Researcher: A glutamate surrounded by tyrosines marks this site on the gamma-glutamylcyclotransferase from Candidatus Nitrosopelagicus sp.

The target sequence is: MNNPSKIMYFAYGSNLCIRQMDNRCPSNSKIGIGKLQGYRWIISARGYANVVKSSNDDVWGVIYEISMLDEEKLDVYEGVSTKCYLKDNLEILIDGKIENCLTYVDPVTDIGIPTSTYANVINEGLLDSKLPEQYVEKYLKPKITL

The starting minibinder, of 86 residues, is: MTAEEARDFLKYMLSEEEFRILMRVVESVERQRGKALGKELMEAFIEAMNRPGEEARRIIRDIGRKAGMSPRDLRQLLEIIESMKQ

This is the structural model for those sequences.
Amino acid sequence: MNNPSKIMYFAYGSNLCIRQMDNRCPSNSKIGIGKLQGYRWIISARGYANVVKSSNDDVWGVIYEISMLDEEKLDVYEGVSTKCYLKDNLEILIDGKIENCLTYVDPVTDIGIPTSTYANVINEGLLDSKLPEQYVEKYLKPKITL
Amino acid sequence: MTAEEARDFLKYMLSEEEFRILMRVVESVERQRGKALGKELMEAFIEAMNRPGEEARRIIRDIGRKAGMSPRDLRQLLEIIESMKQ
Repeated sequence: MNNPSKIMYFAYGSNLCIRQMDNRCPSNSKIGIGKLQGYRWIISARGYANVVKSSNDDVWGVIYEISMLDEEKLDVYEGVSTKCYLKDNLEILIDGKIENCLTYVDPVTDIGIPTSTYANVINEGLLDSKLPEQYVEKYLKPKITL
Repeated sequence: MTAEEARDFLKYMLSEEEFRILMRVVESVERQRGKALGKELMEAFIEAMNRPGEEARRIIRDIGRKAGMSPRDLRQLLEIIESMKQ
């Protein structure tokens, strides 16, 4: 039986960076990587990562186990109170099994460009996260390399 | 909110390094421009944390201009804000 005070969280943007997650969510434990099926990774018009429904695409990310206190802090960082990101629970494929994971999804789906600071944090996260190379090359590198 | 409440909230929310950077800038503003503007800076930073990218940057730039913040200090605060979202 899972610990009821722990939350499974799916990160696909700057929180791929373990150093950042350790600072922001000090109780986190990295579980591994997972796949959100039927979504496409983008940089939105707000300049941040987002996921949008797209039947022929998948999004890879890192799964963390976090505390309720960590979630409270994430809600502030993600601007939940001002509807910058909205909270959802999405089905993530982890080692052949489906888990419902906390996921922050931005209602803005128009395409944009990230700041160099934001892009650099994602690039740092890619060094440690070990997401599939084909995924990173196809979706992330074209948007965050520079 | 009071200056102390703002400081306590920021200490809770930010990493140790981020909090140290922000407080160094706040203290510099307090010495040069007064405690009221230091409080405004903390409140602006809290508001920026809750806003999407361009709005957050605008808030930080506006208070930076009002407070006469050095370009280096302004960049440090912007970098904290720019990295905060998913």

How do they meet?

Modeller: Every structure and outcome here is computed, with no experiment behind it. The binder's tail, Lys85 and Gln86, lies against that glutamate, the target's Glu78. Binder helix 1 meets the target's Lys73, Val76 and Tyr77, helix 3 and the following loop reach Ser81, Thr82 and Cys84, and helix 5 rests on Thr115 and Thr117.

Researcher: Might P52A, in the loop after helix 3, be expected to bind more poorly?

Modeller: No; binding should be similar. Proline touches the target's Arg46 and Cys84, while alanine keeps Cys84 and trades Arg46 for Tyr48. The rigid ring seems dispensable, and the starting design remains the running best.

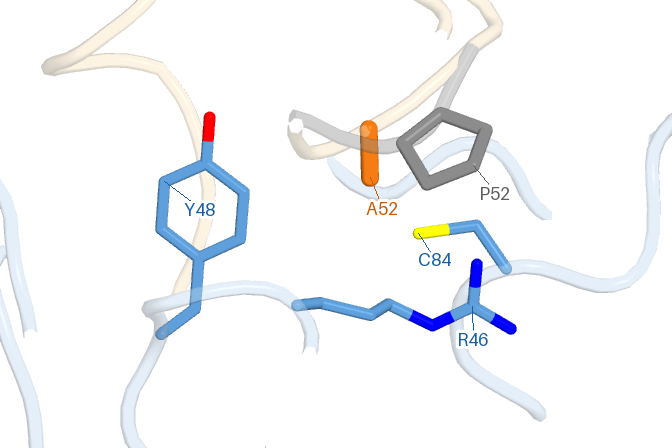
P52A beside target Arg46, Tyr48 and Cys84, with the old side chain gray, the new one orange and the target's residues blue. Throughout, dashed lines are the polar contacts of just the one model drawn; the description keeps to bonds found in a majority of the models.

Researcher: What happens to binding with R57Y, in helix 4?

Modeller: It probably improves. Arginine only grazes the target's Thr115, whereas tyrosine settles against it, and the backbone of binder Gly53 gains a hydrogen bond to target Tyr48. A flat ring may cover threonine better than a flexible, charged chain. This becomes the running best.

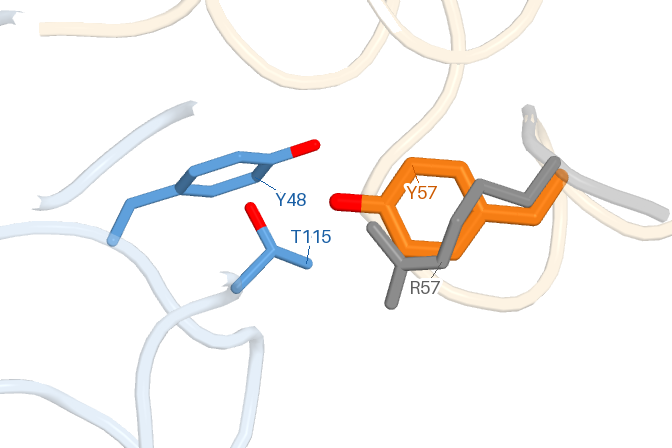
R57Y with target Tyr48 and Thr115.

Researcher: Does R51L, just past helix 3, outperform the running best?

Modeller: No, they are predicted to perform alike. Both side chains lean on the target's Thr82, so the charge appears to add little. Arg51 stays.

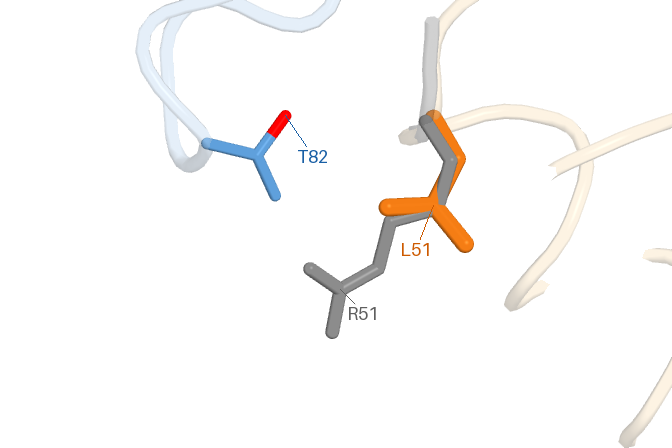
R51L with target Thr82.

Researcher: Might Y57Q, in helix 4, be expected to bind more poorly?

Modeller: Yes, poorer binding is expected. Glutamine, like the original arginine, hardly reaches the target's Thr115. That supports a role for the ring's broad face, and Tyr57 is kept.

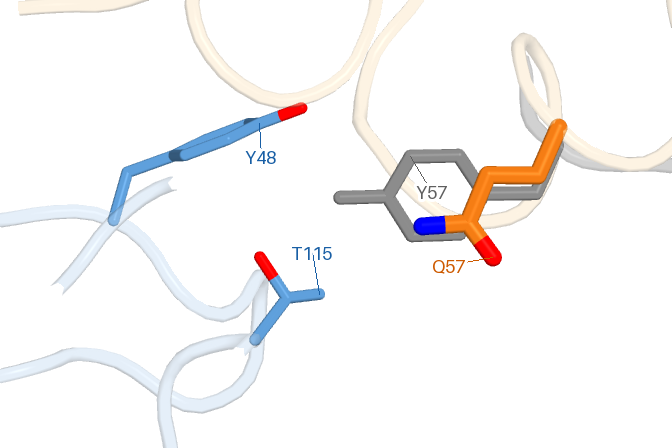
Y57Q with target Tyr48 and Thr115.

Researcher: What happens when helix 3 carries N50V?

Modeller: Binding probably improves, making this the running best. Valine keeps the backbone hydrogen bond to the target's Thr82 and adds packing against it, plausibly because its methyl groups suit threonine's own. The gain comes despite binder Gln86 losing touch with target Tyr85.

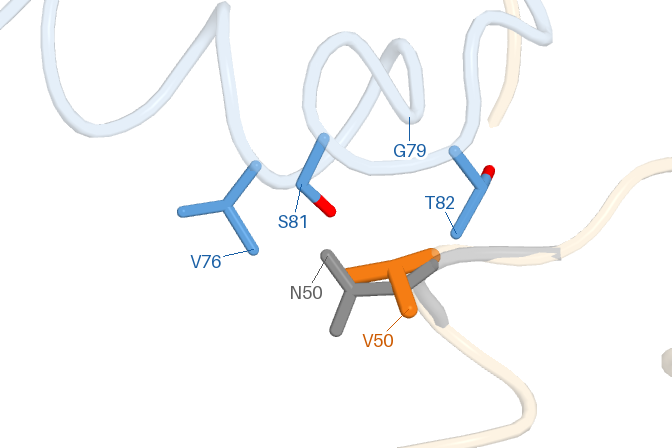
N50V with target Val76, Gly79, Ser81 and Thr82.

Researcher: Does V50Q/P52A/Y57R/Q86V, spanning helix 3 to the tail, outperform the running best?

Modeller: No, the predictions put them level, so none of it is adopted. Gln50 gives up packing on the target's Thr82 but touches Val76 and hydrogen-bonds to Ser81. Ala52 contacts target Tyr48, while Arg57 loses tyrosine's hydrogen bond to that residue and most of its contact with Thr115. Val86 swaps glutamine's side-chain bonds for added packing on target Ala49 and Tyr85. Gains may offset losses, but they cannot be separated here.

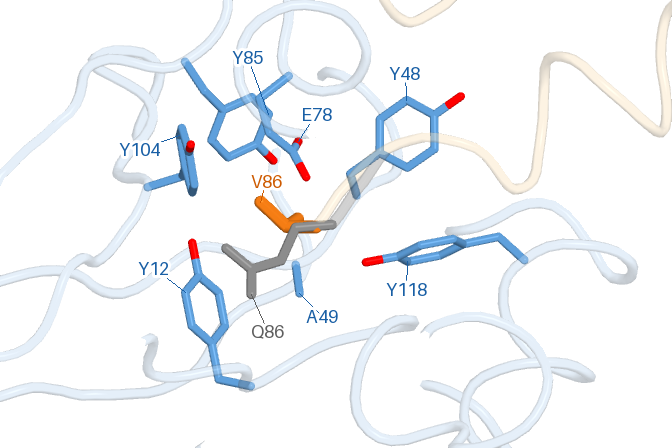
Q86V with target Tyr12, Ala49, Glu78 and Tyr85 among its neighbors.

Researcher: Might E79L, in helix 5, be expected to bind more poorly?

Modeller: Yes, it should bind less well, so Glu79 stays. Leucine makes fuller contact with the target's Thr117 than glutamate does, so the contacts don't explain the decline. Perhaps this spot prefers a polar group.

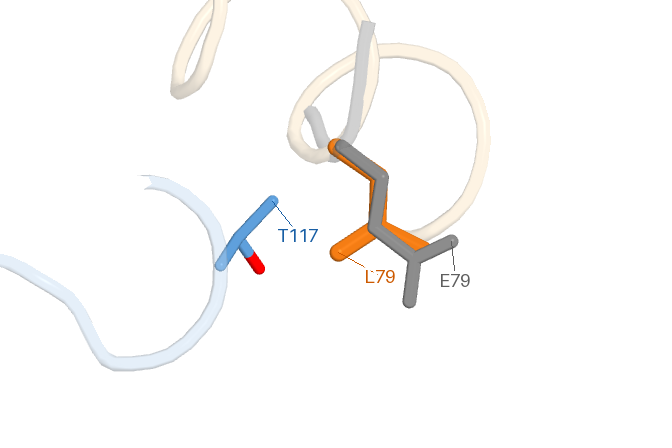
E79L with target Thr117.

Researcher: What happens with Q86M, at the binder's C-terminus?

Modeller: Binding probably deteriorates sharply, and the change is dropped. Glutamine hydrogen-bonds to the target's Tyr9 and to the backbones of its Tyr12 and Tyr104, while its own backbone engages Ser14, Glu78 and Tyr118. Methionine lies instead against Thr117, Tyr118 and Val121, with backbone bonds to Ser14 and Arg24. Binder Ser15, Met49 and Pro52 lose contacts too. A long, nonpolar side chain seems to unseat the tail.

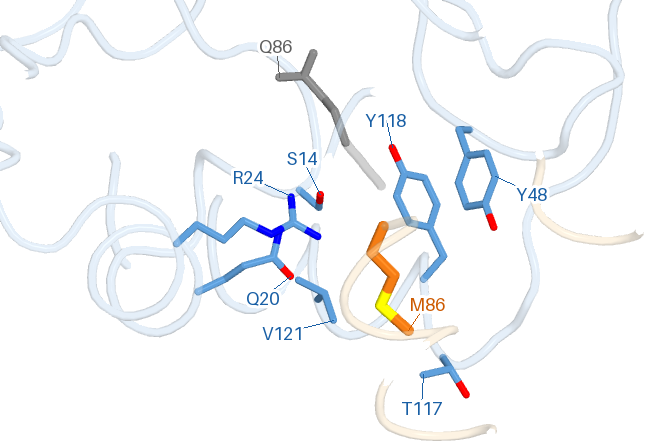
Q86M, with the old binder laid onto the new pose, near target Ser14, Arg24, Thr117, Tyr118 and Val121.

Researcher: Does Q86N, at the same position, outperform the running best?

Modeller: No, they should perform alike, and Gln86 stays. The shorter amide hydrogen-bonds to the target's Tyr12 and nestles against it and Tyr85. Its backbone still holds Ser14, Glu78 and Tyr118, which may matter more than glutamine's reach.

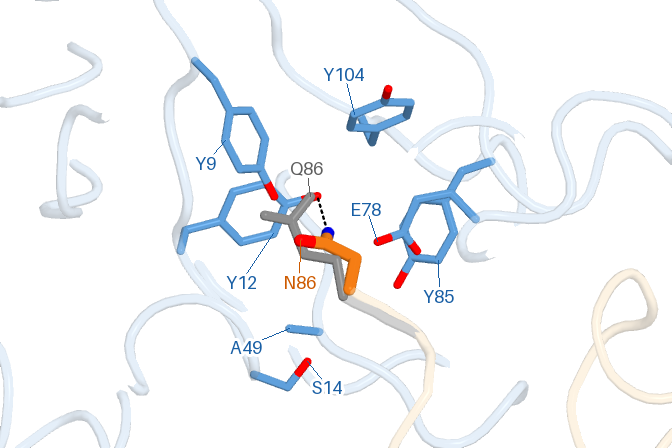
Q86N with nearby target residues, including Tyr12, Ser14, Glu78 and Tyr85.

Researcher: Might Y12F/Y57D/E82D/M84W, in helices 1, 4 and 5, be expected to bind more poorly?

Modeller: Yes, far poorer binding is expected, and the pose shifts. Binder Phe12 keeps the target's Lys73 and adds Leu69, while Trp84 lies on Val76 and Tyr77 but loses a backbone bond to Arg24. Asp57 and Asp82 make no lasting contact, giving up target Tyr48, Thr115 and Thr117. Those losses are plausible causes, though no change is isolated. The candidate is discarded.

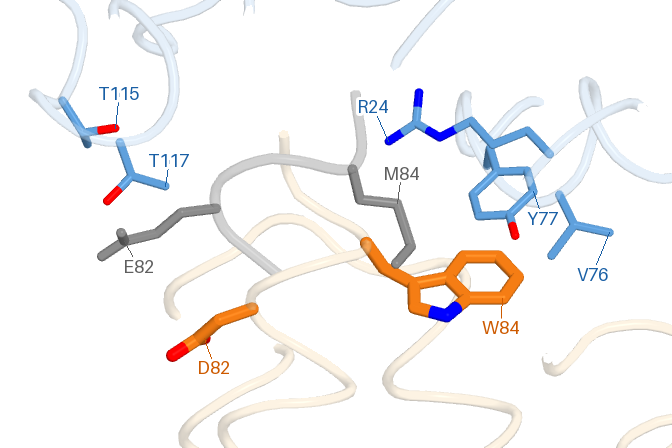
M84W and E82D with target Arg24, Val76, Tyr77, Thr115 and Thr117.

Researcher: What happens with Q86V alone, at the tail's end?

Modeller: Binding probably stays level, so the running best stands. Valine fits against the target's Tyr12 and Tyr85 and retains backbone bonds to Ser14 and Glu78. Side-chain hydrogen bonds therefore look optional, provided the residue is compact enough to stay seated.

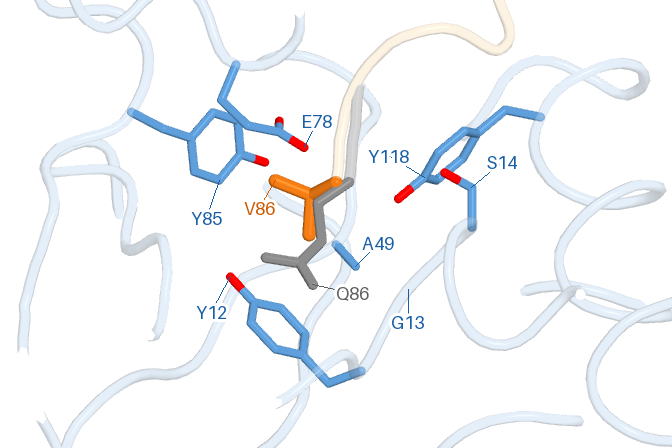
Q86V with nearby target residues, including Tyr12, Ser14, Glu78 and Tyr85.

Researcher: Does the loop change P52A outperform the running best, now that Val50 and Tyr57 are present?

Modeller: No, they are modelled as about equal, and Pro52 stays. Alanine again exchanges the target's Arg46 for Tyr48 and keeps Cys84. Binder Lys85 loses its own contact with Cys84, at no evident cost.

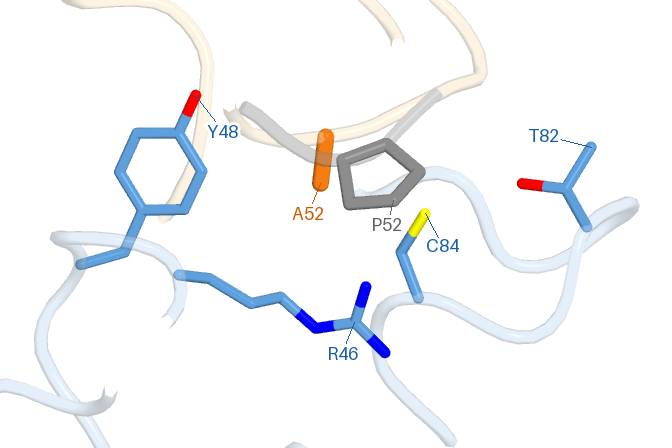
P52A with target Arg46, Tyr48, Thr82 and Cys84.

Researcher: Might E27R/P52A/E79N/Q86N, spanning helix 2 to the tail, be expected to bind more poorly?

Modeller: No; it should bind better, and all of it enters the running best. Asn79 packs against and hydrogen-bonds to the target's Thr117, which glutamate only brushes. Ala52 keeps Cys84, Asn86 sits against target Tyr12 and Tyr85, and position 27 has no stable contact before or after. Binder Glu18 gains a salt bridge to target Arg24, while binder Ser83 and Met84 lose backbone bonds to it. P52A and Q86N are neutral singly, so Asn79 is a tempting explanation, but nothing isolates it.

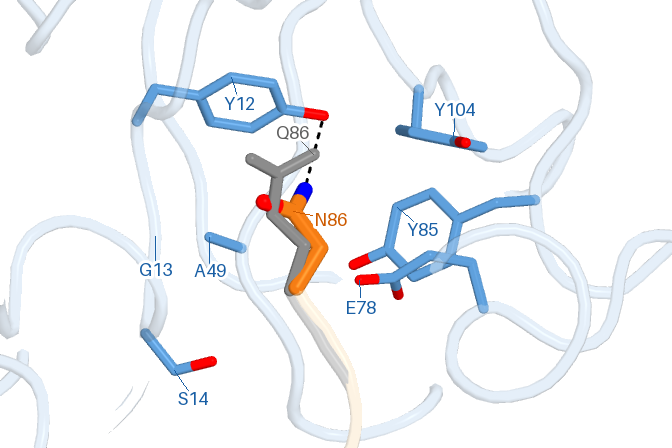
Q86N with surrounding target residues, including Tyr12, Ser14, Glu78 and Tyr85.

Researcher: What happens with E82D alone, in helix 5?

Modeller: Binding probably falls steeply, so Glu82 is retained. Glutamate spans the target's Thr115 and Thr117 and hydrogen-bonds to the latter. Aspartate reaches only Thr115, bonding there instead, and binder Met84 loses target Tyr77. With the charge unchanged, length is the likely issue.

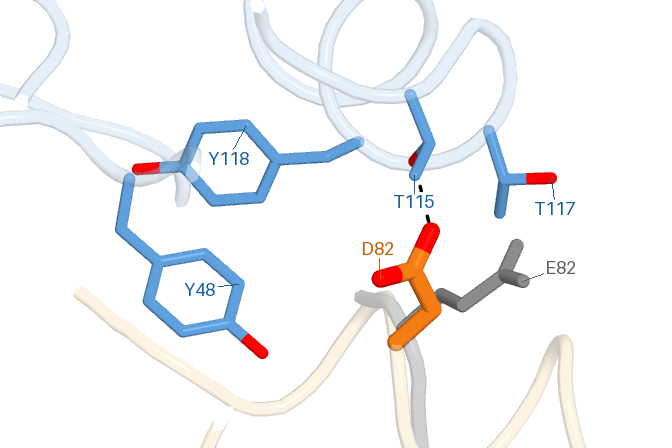
E82D with target Tyr48, Thr115, Thr117 and Tyr118.

Researcher: Does F9I, in helix 1, outperform the running best?

Modeller: No, it is predicted to underperform by a wide margin, and Phe9 stays. Phenylalanine just skims the target's Val76, isoleucine makes no steady contact, and binder Lys85 loses target Tyr85. That hardly explains so large a drop; the ring may support the binder's own fold.

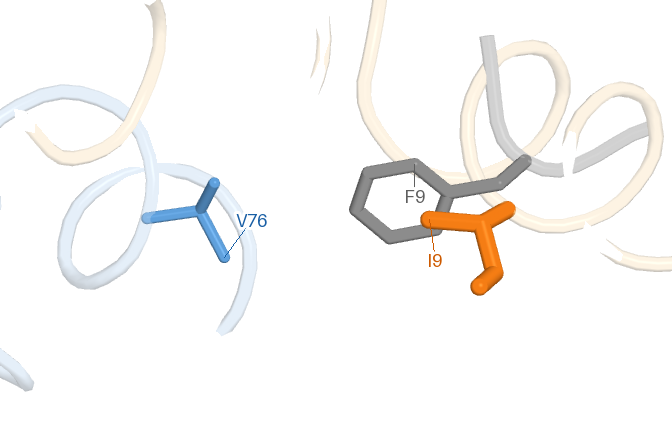
F9I with target Val76.

Researcher: Might N86Y, at the C-terminus, be expected to bind more poorly?

Modeller: Yes, much poorer binding is expected, so Asn86 stays. Tyrosine leaves the target's Tyr12 and loses backbone bonds to Glu78 and Tyr118, lying instead against Arg46, Tyr48, Glu78, Cys84 and Tyr85. Binder Glu18 also loses its salt bridge. The ring seems too large for asparagine's niche, and its new contacts do not compensate.

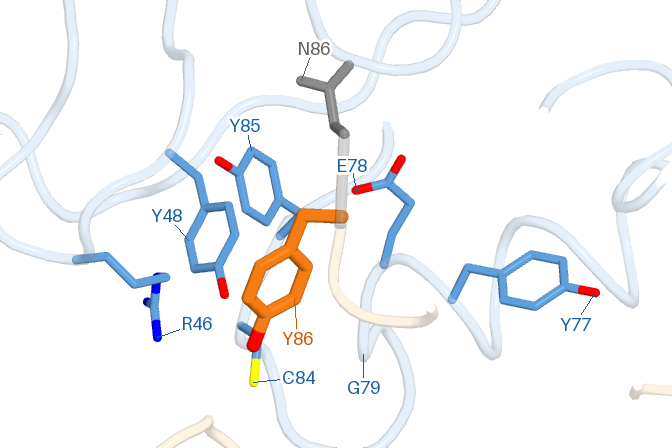
N86Y with target residues including Arg46, Tyr48, Glu78, Cys84 and Tyr85.

Researcher: What happens with G53W, in the loop before helix 4?

Modeller: Binding probably deteriorates greatly, and glycine is kept. Its backbone bond to the target's Tyr48 disappears, and tryptophan finds no lasting partner. Binder Val50 and Ala52 also let go of target Thr82 and Cys84, suggesting the loop needs glycine's small size or flexibility.

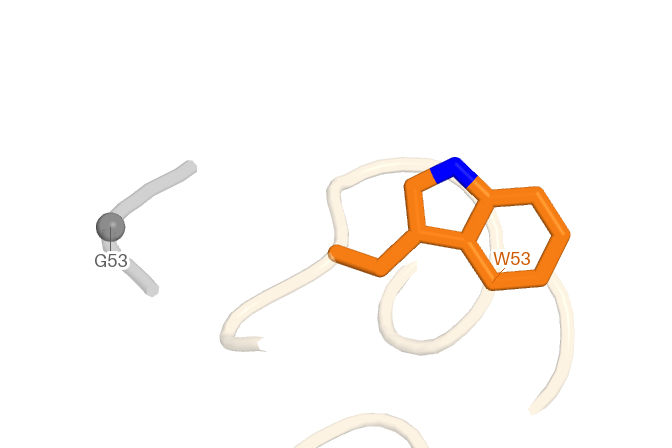
G53W, with the old binder laid onto the new pose and no target residue close enough to draw.

Researcher: Does N86W, at the tail's end, outperform the running best?

Modeller: No, it is predicted to do far worse and is not kept. Asparagine sits against the target's Tyr12 and Tyr85, but the tryptophan variant has no reliable placement, so its contacts cannot be read. Excess bulk would fit the pattern at this position.

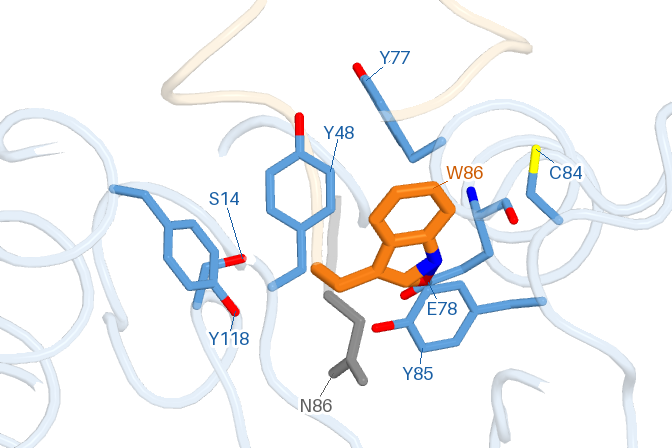
N86W with target residues including Ser14, Tyr48, Glu78 and Tyr85.

Researcher: Which design is best overall?

Modeller: The one carrying E27R/N50V/P52A/R57Y/E79N/Q86N. It is predicted to bind far better than the start, with a confidently modelled interface.

Its sequence is: MTAEEARDFLKYMLSEEEFRILMRVVRSVERQRGKALGKELMEAFIEAMVRAGEEAYRIIRDIGRKAGMSPRDLRQLLNIIESMKN

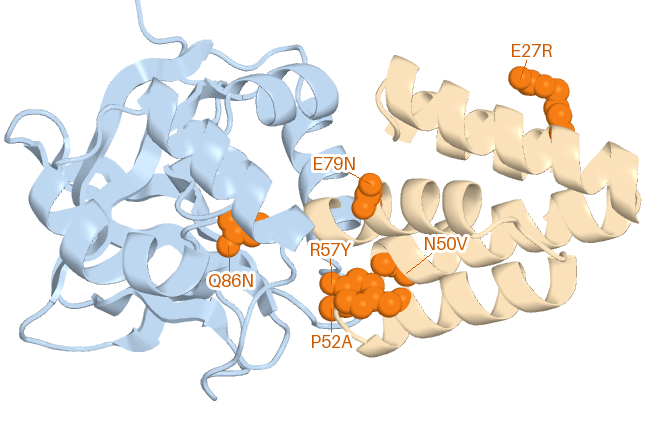
The whole final complex, with the target pale blue, the binder pale orange and side chains that differ from the start as orange spheres.

Researcher: What does this target want from a binder?

Modeller: The predictions favor a tail whose backbone holds the target's Ser14 and Glu78, with asparagine, glutamine or valine at binder position 86. The target's threonines suit binder Val50 against Thr82, the Tyr57 ring against Thr115, and the full length of Glu82 across Thr115 and Thr117. Asn79 may help there, and Arg27 cannot be judged separately. Binder Gly53 and Phe9 are best kept, while 51 tolerates leucine and 52 alanine. Binder Tyr12, Met13, Glu18 and Lys85 also carry the interface, though none is varied alone. The changes to avoid are methionine or large rings at 86, aspartate at 82, leucine at 79, glutamine at 57, tryptophan at 53 and isoleucine at 9.